The target is an HTH cro/C1-type domain-containing protein from Desulfuromonas.

Target sequence: MSTITGEDRMSHGNNQKTPLQKLLSLRDLSVSQIANATGLGYHAIQKTIKQQRCRPETRQAIAQFLGLPYDHLWGDCANEHLNRLIRQEIEKHTACHQQSLRAAYLPEDN

Starting nanobody, numbered sequentially along the chain: QVQLQESGGGLVQAGGSLRLSCAASGITFNMYIMAWYRQTPGKQRERIAIIFSTGYTSYVDSVKGRFTISRDDAKNTMYLQMNSLIPEDTAVYYCNLRGYVRGRYNEFWGRGTQVTVSS

Backbone model:
């Protein structure tokens, strides 16, 4: 829960993860995996994910790796799209857990 | 069961051409970043060409202008057109797929196909 909300405060800018960083964390994806898959440098990927660099080629490669439209990551409404995906990751985990619990309590037919 | 199968390798004289194909079963290509690698004896496997689903491509300097990677997602096949071949291109060539698909990071390799370029 708290990792999803991006909870921070006073020193927020220094320690706050962006929605894209949160999504990557929820999907257990690392900068190294993306760099390896796209053939681009680790630092280029890292800086682009942190929005410290805006090269279109690197942005496109990250979008392709994630299977997402370019404008969902880097456009005017990117935070809205990313937060929706973050909620979907949480719901997927919750639904999987509830299914496991439901299966354990389902009565067998007689 | 994902299987990648390369074909089109063989023996060719220097200056000649070959077209490699990589066909897949058990997956659909359109979600993956795709690449060709090659390996000579005693050396590490090297990525020589990469193609995205958008059609964007990138090549190592040693093959730029001579090799062309392409994909046909409808046929679930990737290609490597190799022109102006030189003996240094002799290697085993592998196809590779990578991407975040169906909730996980996936990577697949073909078995490889031998390309031999004689002088």
């Amino acid at each position: 829960m708290s990792t999803i909300t991006g909870e921070d405060r006073m020193s927020h800018g220094n320690n706050q993860k962006t929605p894209l960083q949160k999504l990557l964390s929820l999907r257990d994806l690392s900068v190294s995996q993306i760099a390896n898959a796209t053939g681009l440098g680790y630092h280029a990927i890292q800086k682009t994910i942190k929005q410290q660099r805006c090269r279109p080629e690197t942005r496109q490669a990250i979008a392709q790796f994630l299977g997402l439209p370019y404008d969902h990551l880097w456009g005017d409404c990117a935070n809205e799209h990313l937060n929706r995906l973050i909620r979907q990751e949480i719901e997927k985990h919750t639904a999987c857990h509830q299914q496991s619990l439901r299966a354990a309590y389902l009565p067998e037919d007689n | 069961q994902v299987q990648l199968q390369e074909s089109g390798g063989g023996l060719v004289q220097a200056g000649g051409s070959l077209r490699l194909s990589c066909a897949a079963s058990g997956i659909t290509f359109n979600m993956y970043i795709m690449a060709w690698y090659r390996q000579t004896p005693g050396k590490q496997r090297e990525r020589i060409a990469i193609i995205f689903s958008t059609g964007y491509t990138s090549y190592v300097d040693s093959v730029k202008g001579r090799f062309t990677i392409s994909r046909d997602d409808a046929k679930n096949t990737m290609y490597l057109q190799m022109n102006s071949l030189i003996p240094e291109d002799t290697a085993v060539y592998y196809c590779n797929l990578r991407g975040y698909v169906r909730g996980r990071y996936n990577e697949f390799w073909g078995r490889g196909t031998q390309v031999t370029v004689s002088s």

Nothing here is measured in the laboratory; structures and binding outcomes alike are computed.

## Design 1: Y32E/Y56I

Would the Y32E/Y56I variant bind the target more weakly than the starting nanobody, or more strongly?

Prediction: More weakly, most likely. The binder trades tyrosines for an acidic side chain in CDR1 and a branched hydrophobic one in CDR2. Neither version can be placed reliably on the target, so contacts cannot explain the loss. The starting nanobody remains the current lead.

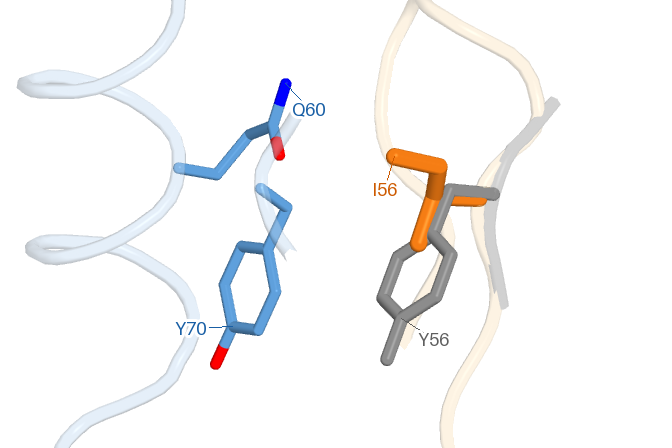
Y56I near target Gln60 and Tyr70, with the old binder laid onto the new pose, the old side chain gray, the new one orange and target residues blue. Throughout, dashed lines are the polar contacts of just the one model drawn; some don't hold up in repeat predictions, and the text doesn't count them.

## Design 2: I33T/S53G

Could you check whether I33T/S53G gives the target a stronger partner than the current lead?

Prediction: No, a weaker one is expected. Binder position 33 in CDR1 becomes smaller and more polar, while position 53 in CDR2 loses its hydroxyl. There is still no dependable pose to interpret, and both edits are dropped.

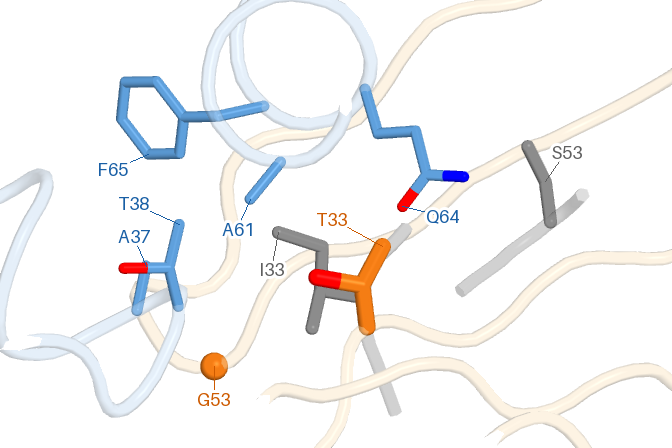
I33T/S53G with target Ala37, Thr38, Ala61, Gln64 and Phe65.

## Design 3: R98N/R102S

Does R98N/R102S gain or lose affinity compared with the current lead?

Prediction: It gains predicted affinity. A well-defined pose emerges, with binder Asn98 resting against target Ala37 and binder Ser102 making no lasting contact. Removing these long, positive side chains from CDR3 may let the loop settle against the target, though neither edit can be credited alone. Both are carried forward.

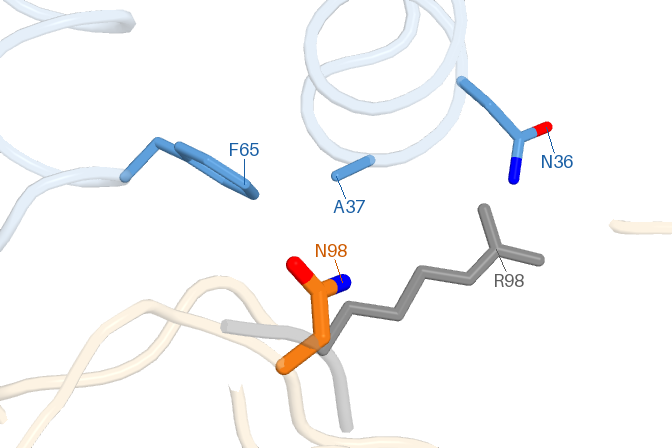
R98N with target Asn36, Ala37 and Phe65.

## Design 4: Y100L/Y105H

Would Y100L/Y105H bind more weakly than the current lead, or more strongly?

Prediction: More weakly, most likely. In the lead, binder Tyr100 lies against target Arg27, Leu29 and Leu66 and shares a backbone hydrogen bond with target Phe65, which binder Tyr105 also touches. After the edits the pose becomes uncertain, suggesting that this largely hydrophobic patch prefers broad aromatic side chains. The lead stands.

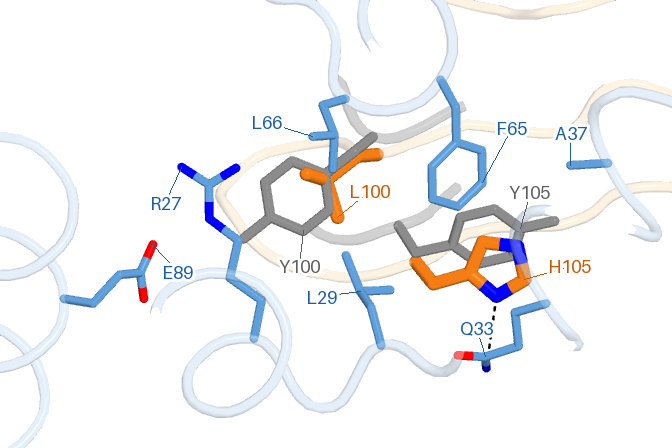
Y100L/Y105H with target Arg27, Leu29, Gln33, Ala37, Phe65, Leu66 and Glu89.

## Design 5: M31Q/S58N

Does M31Q/S58N give the target a stronger partner than the current lead?

Prediction: Yes, a stronger partner is expected. Binder Gln31 in CDR1 only grazes target Gln64, as the less polar methionine does, and binder position 58 in CDR2 has no stable contact either way. The contacts do not explain the gain. Both edits join the lead.

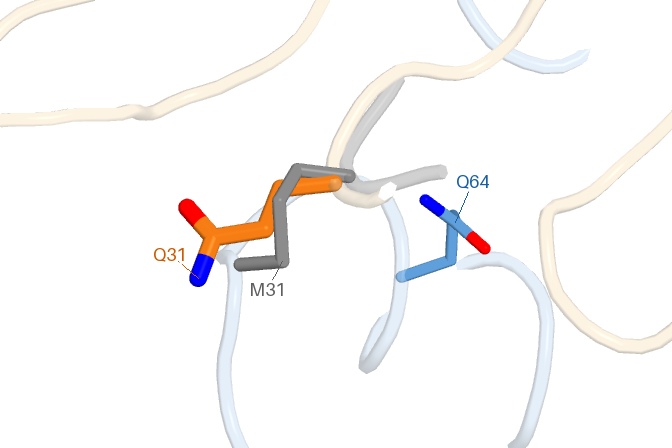
M31Q beside target Gln64.

## Design 6: S53Y/G99L

Can you explain whether S53Y/G99L gains or loses affinity against the current lead?

Prediction: It loses a great deal of modelled affinity. The binder shifts to a different pose. Its Ser53 hydrogen bonds to target Gln64 through backbone and side chain, whereas Tyr53 merely brushes target Thr38 and Gly39. In CDR3, Leu99 loses glycine's faint contact with target Phe65. Added bulk at either site may prevent the earlier fit, and neither edit is kept.

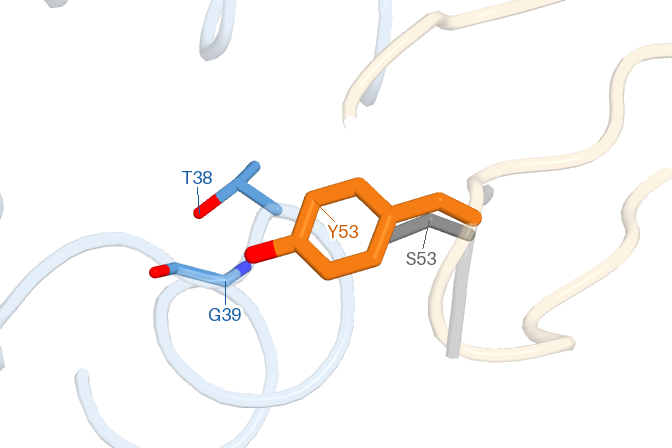
S53Y with target Thr38 and Gly39, the old binder laid onto the new pose.

## Design 7: S53N/E107N

Would S53N/E107N bind less tightly than the current lead, or more tightly?

Prediction: More tightly, most likely. Binder Asn53 keeps the backbone hydrogen bond to target Gln64 and replaces serine's side-chain bond with packing against that residue. Binder position 107 in CDR3 sheds a negative charge without engaging the target, while nearby Tyr105 now reaches target Gln33. The added packing may help, but the edits' shares are unknown. This becomes the current lead.

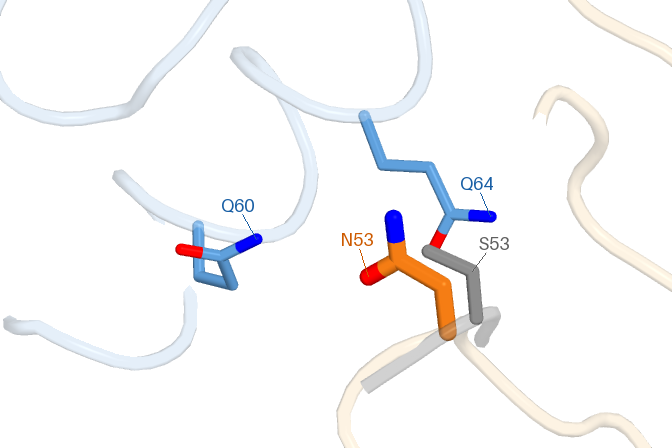
S53N with target Gln60 and Gln64.

## Design 8: N53F/Y100L

Could you check whether N53F/Y100L makes a stronger partner than the current lead?

Prediction: No, a far weaker one is expected. The edits alter both binder Asn53, which holds target Gln64, and binder Tyr100, which covers the patch around target Leu29. No reliable pose remains. Leucine at 100 and a ring at 53 have each appeared in an earlier losing design, so either could be responsible. The lead is unchanged.

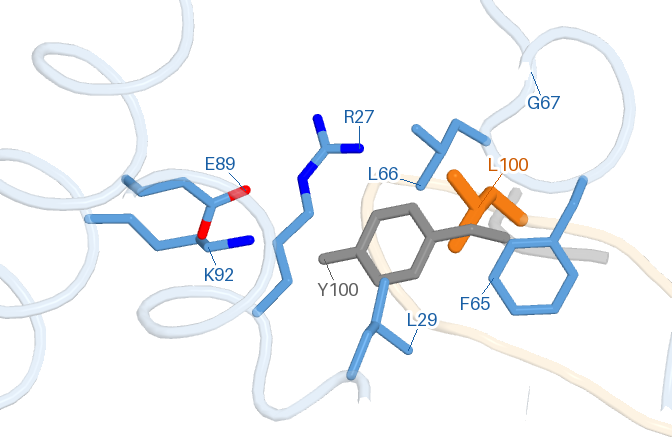
Y100L with target Arg27, Leu29, Phe65, Leu66, Gly67, Glu89 and Lys92, the variant laid onto the earlier design's pose.

## Design 9: Y32W/Y105Q

Does Y32W/Y105Q gain or lose affinity relative to the current lead?

Prediction: It loses computed affinity. Binder Trp32 preserves the backbone hydrogen bond to target Gln64. Binder Gln105 exchanges target Gln33 for Leu29, stays against Phe65 and bonds to its backbone, while binder Asn53 gains a bond to target Gln60.

However, binder Asn98 loses its bond to the target's Ala37 backbone, and binder Tyr100 loses both its contact with target Leu29 and its backbone bond to Phe65. These losses may outweigh the new contacts. The edits are set aside.

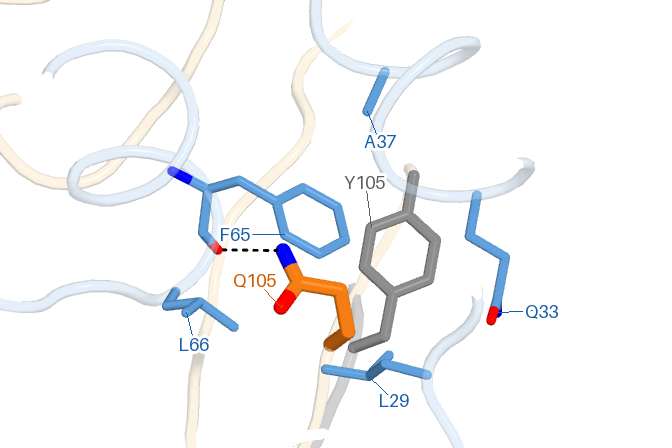
Y105Q with target Leu29, Gln33, Ala37, Phe65 and Leu66.

## Design 10: T28I/T57A/N106Q

Would T28I/T57A/N106Q bind more weakly than the current lead, or more strongly?

Prediction: More strongly, most likely. These binder positions, in CDR1, CDR2 and CDR3 respectively, make no persistent target contact before or after. Binder Tyr100 does gain packing against target Phe65, so an indirect effect on loop shape is plausible. All three edits are carried forward.

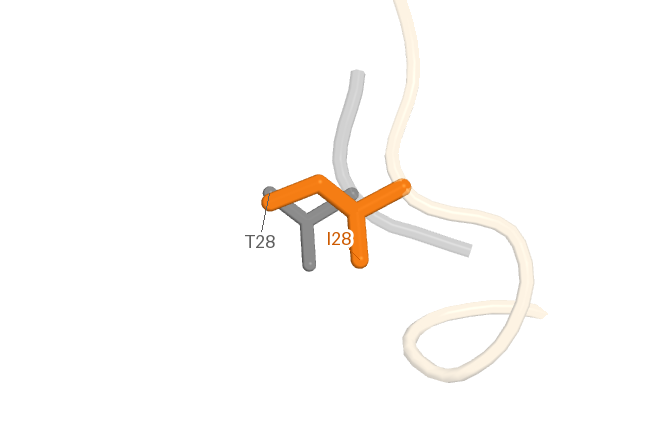
T28I, with no target residue close enough to be drawn.

## Design 11: N53G/Y100W

Does N53G/Y100W offer the target a stronger partner than the current lead?

Prediction: No, a much weaker one is expected. Binder Gly53 retains the backbone bond to target Gln64 but loses asparagine's packing there and the hydrogen bond it makes to target Gln60 in this lead. Binder Tyr32 also loses its backbone bond to Gln64. Binder Trp100 keeps tyrosine's contacts except the packing against target Phe65. Most losses cluster around CDR1 and CDR2, which casts suspicion on the glycine. The lead stays as it is.

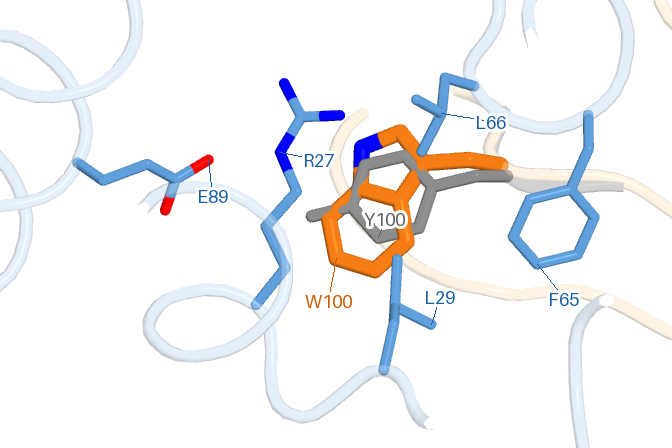
Y100W with target Arg27, Leu29, Phe65, Leu66 and Glu89.

## Design 12: F52L/N53T

Can you explain whether F52L/N53T gains or loses affinity compared with the current lead?

Prediction: It loses predicted affinity by a wide margin. In CDR2, binder Phe52 spans target Thr38, Ala61 and Gln64, whereas leucine reaches only Ala61. Binder Thr53 bonds to and rests against target Gln64 but no longer bonds to Gln60. Farther away, binder Asn98 loses its bond to target Ala37, and binder Tyr100 its packing against target Phe65. The phenyl ring may help seat the whole interface, though its role is not isolated. Neither edit is kept.

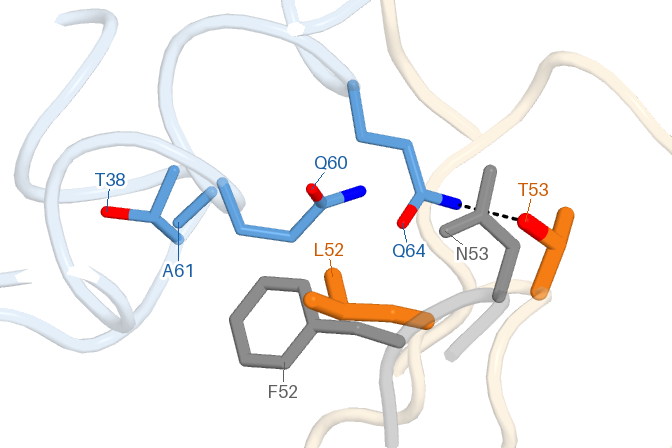
F52L/N53T with target Thr38, Gln60, Ala61 and Gln64.

## Design 13: Y32H/Y100V

Would Y32H/Y100V bind less tightly than the current lead, or more tightly?

Prediction: Far less tightly, most likely. Binder His32 keeps the backbone bond to target Gln64. Binder Val100 retains contact with target Leu29, Phe65 and Leu66 but falls short of Arg27. Binder Tyr105 picks up target Leu29, while binder Asn98 loses its bond to target Ala37. As with leucine, a smaller aliphatic residue at 100 may cover the patch poorly, although Y32H could contribute. The lead stands.

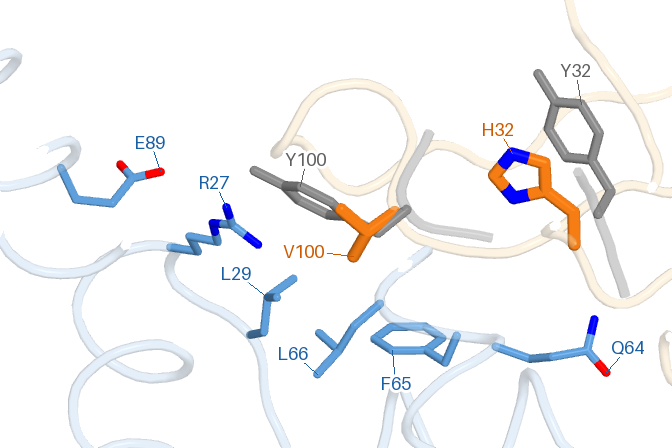
Y32H/Y100V with target Arg27, Leu29, Gln64, Phe65, Leu66 and Glu89.

## Design 14: N53S/Y56T

Could you check whether N53S/Y56T gives the target a stronger partner than the current lead?

Prediction: No, a roughly equivalent one is expected. Binder Ser53 keeps the backbone bond to target Gln64 and adds a side-chain bond to it, perhaps offsetting the loss of asparagine's packing and its bond to target Gln60. Binder position 56 has no lasting contact as either residue. The lead is retained.

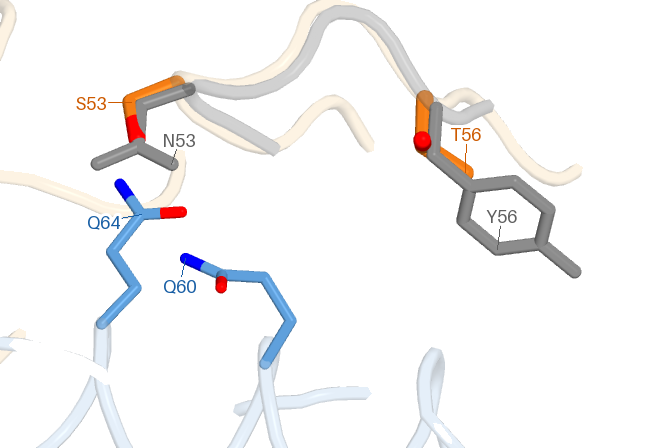
N53S/Y56T with target Gln60 and Gln64.

## Design 15: Y56T/Y100W

Does Y56T/Y100W gain or lose affinity against the current lead?

Prediction: It gains modelled affinity. Binder Thr56 stays out of steady contact. Binder Trp100 lies against target Arg27, Leu29 and Leu66 and keeps the backbone bond to Phe65, though it no longer packs there. Its broad indole may suit the leucines and the arginine's flat, charged end, but Y56T could share the credit. The result also suggests that design 11 suffers from N53G, alone or in combination. This becomes the current lead.

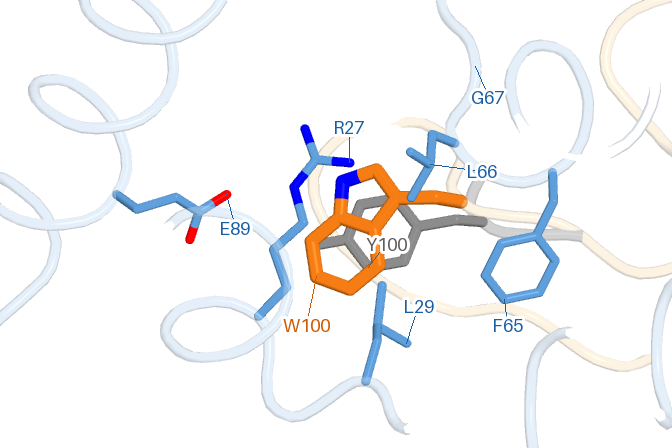
Y100W with target Arg27, Leu29, Phe65, Leu66, Gly67 and Glu89.

## Design 16: F52M/G103R/Y105K

Would F52M/G103R/Y105K bind more weakly than the current lead, or more strongly?

Prediction: Much more weakly, most likely. The binder gives up the Phe52 ring against target Thr38, Ala61 and Gln64, and the Tyr105 ring against target Phe65. Its Gly103 in CDR3, whose backbone bonds to target Lys92, becomes a positive arginine. Lost packing and charge repulsion are plausible causes, but the variant has no trustworthy pose to confirm them. The edits are dropped.

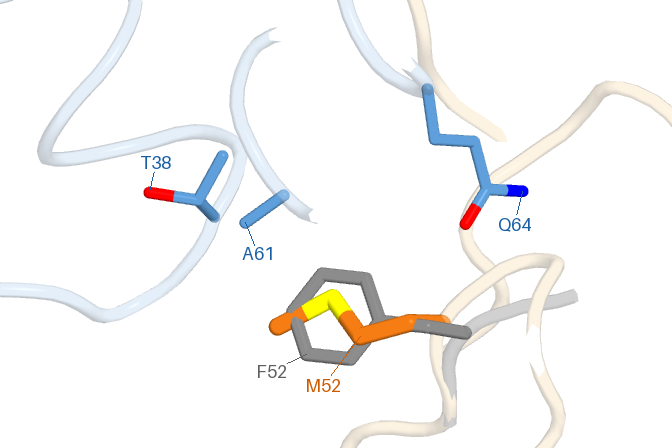
F52M with target Thr38, Ala61 and Gln64, the variant laid onto the earlier design's pose.

## Which design comes out best?

Design 15 does, and it is predicted to be a far better binder than the start, with a well-defined interface. It carries T28I/M31Q/S53N/Y56T/T57A/S58N/R98N/Y100W/R102S/N106Q/E107N.

Final sequence: QVQLQESGGGLVQAGGSLRLSCAASGIIFNQYIMAWYRQTPGKQRERIAIIFNTGTANYVDSVKGRFTISRDDAKNTMYLQMNSLIPEDTAVYYCNLNGWVSGRYQNFWGRGTQVTVSS

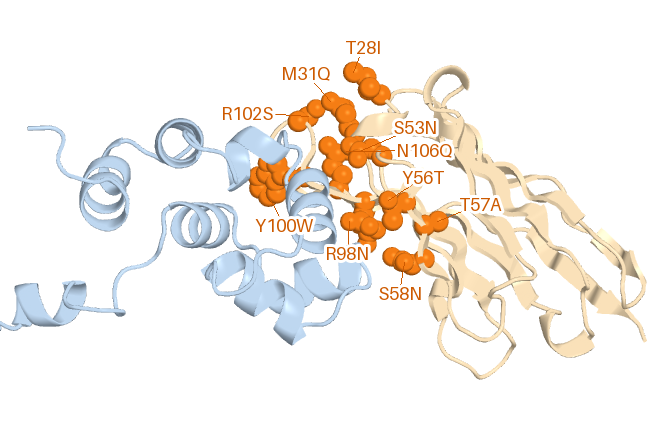
The whole final complex, with the target pale blue, the binder pale orange and side chains that differ from the start as orange spheres.

## What does this target want from a binder?

The predictions favor aromatic cover around the target's Gln60 to Leu66 stretch, though grouped edits make each preference an inference. Binder position 100 suits tryptophan or tyrosine against target Arg27, Leu29 and Leu66, with a backbone bond to Phe65. Binder Phe52 covers target Thr38, Ala61 and Gln64, while binder Tyr105 and hydrophobic Ile33 meet target Phe65.

They also favor compact polar side chains: asparagine or serine at binder position 53 beside target Gln64, and asparagine at binder position 98 beside target Ala37. Backbone bonds from binder Tyr32 and Gly103 reach target Gln64 and Lys92, and binder Arg47, Ile50 and Thr54 add contacts with target Asn36, Thr38 and Gln60, respectively.

On the binder, the predictions argue against leucine or valine at 100, glycine or a bulky ring at 53, and added bulk at 99. They likewise disfavor replacing Tyr32, Ile33, Phe52 or Tyr105, or loading CDR3 with more positive charge.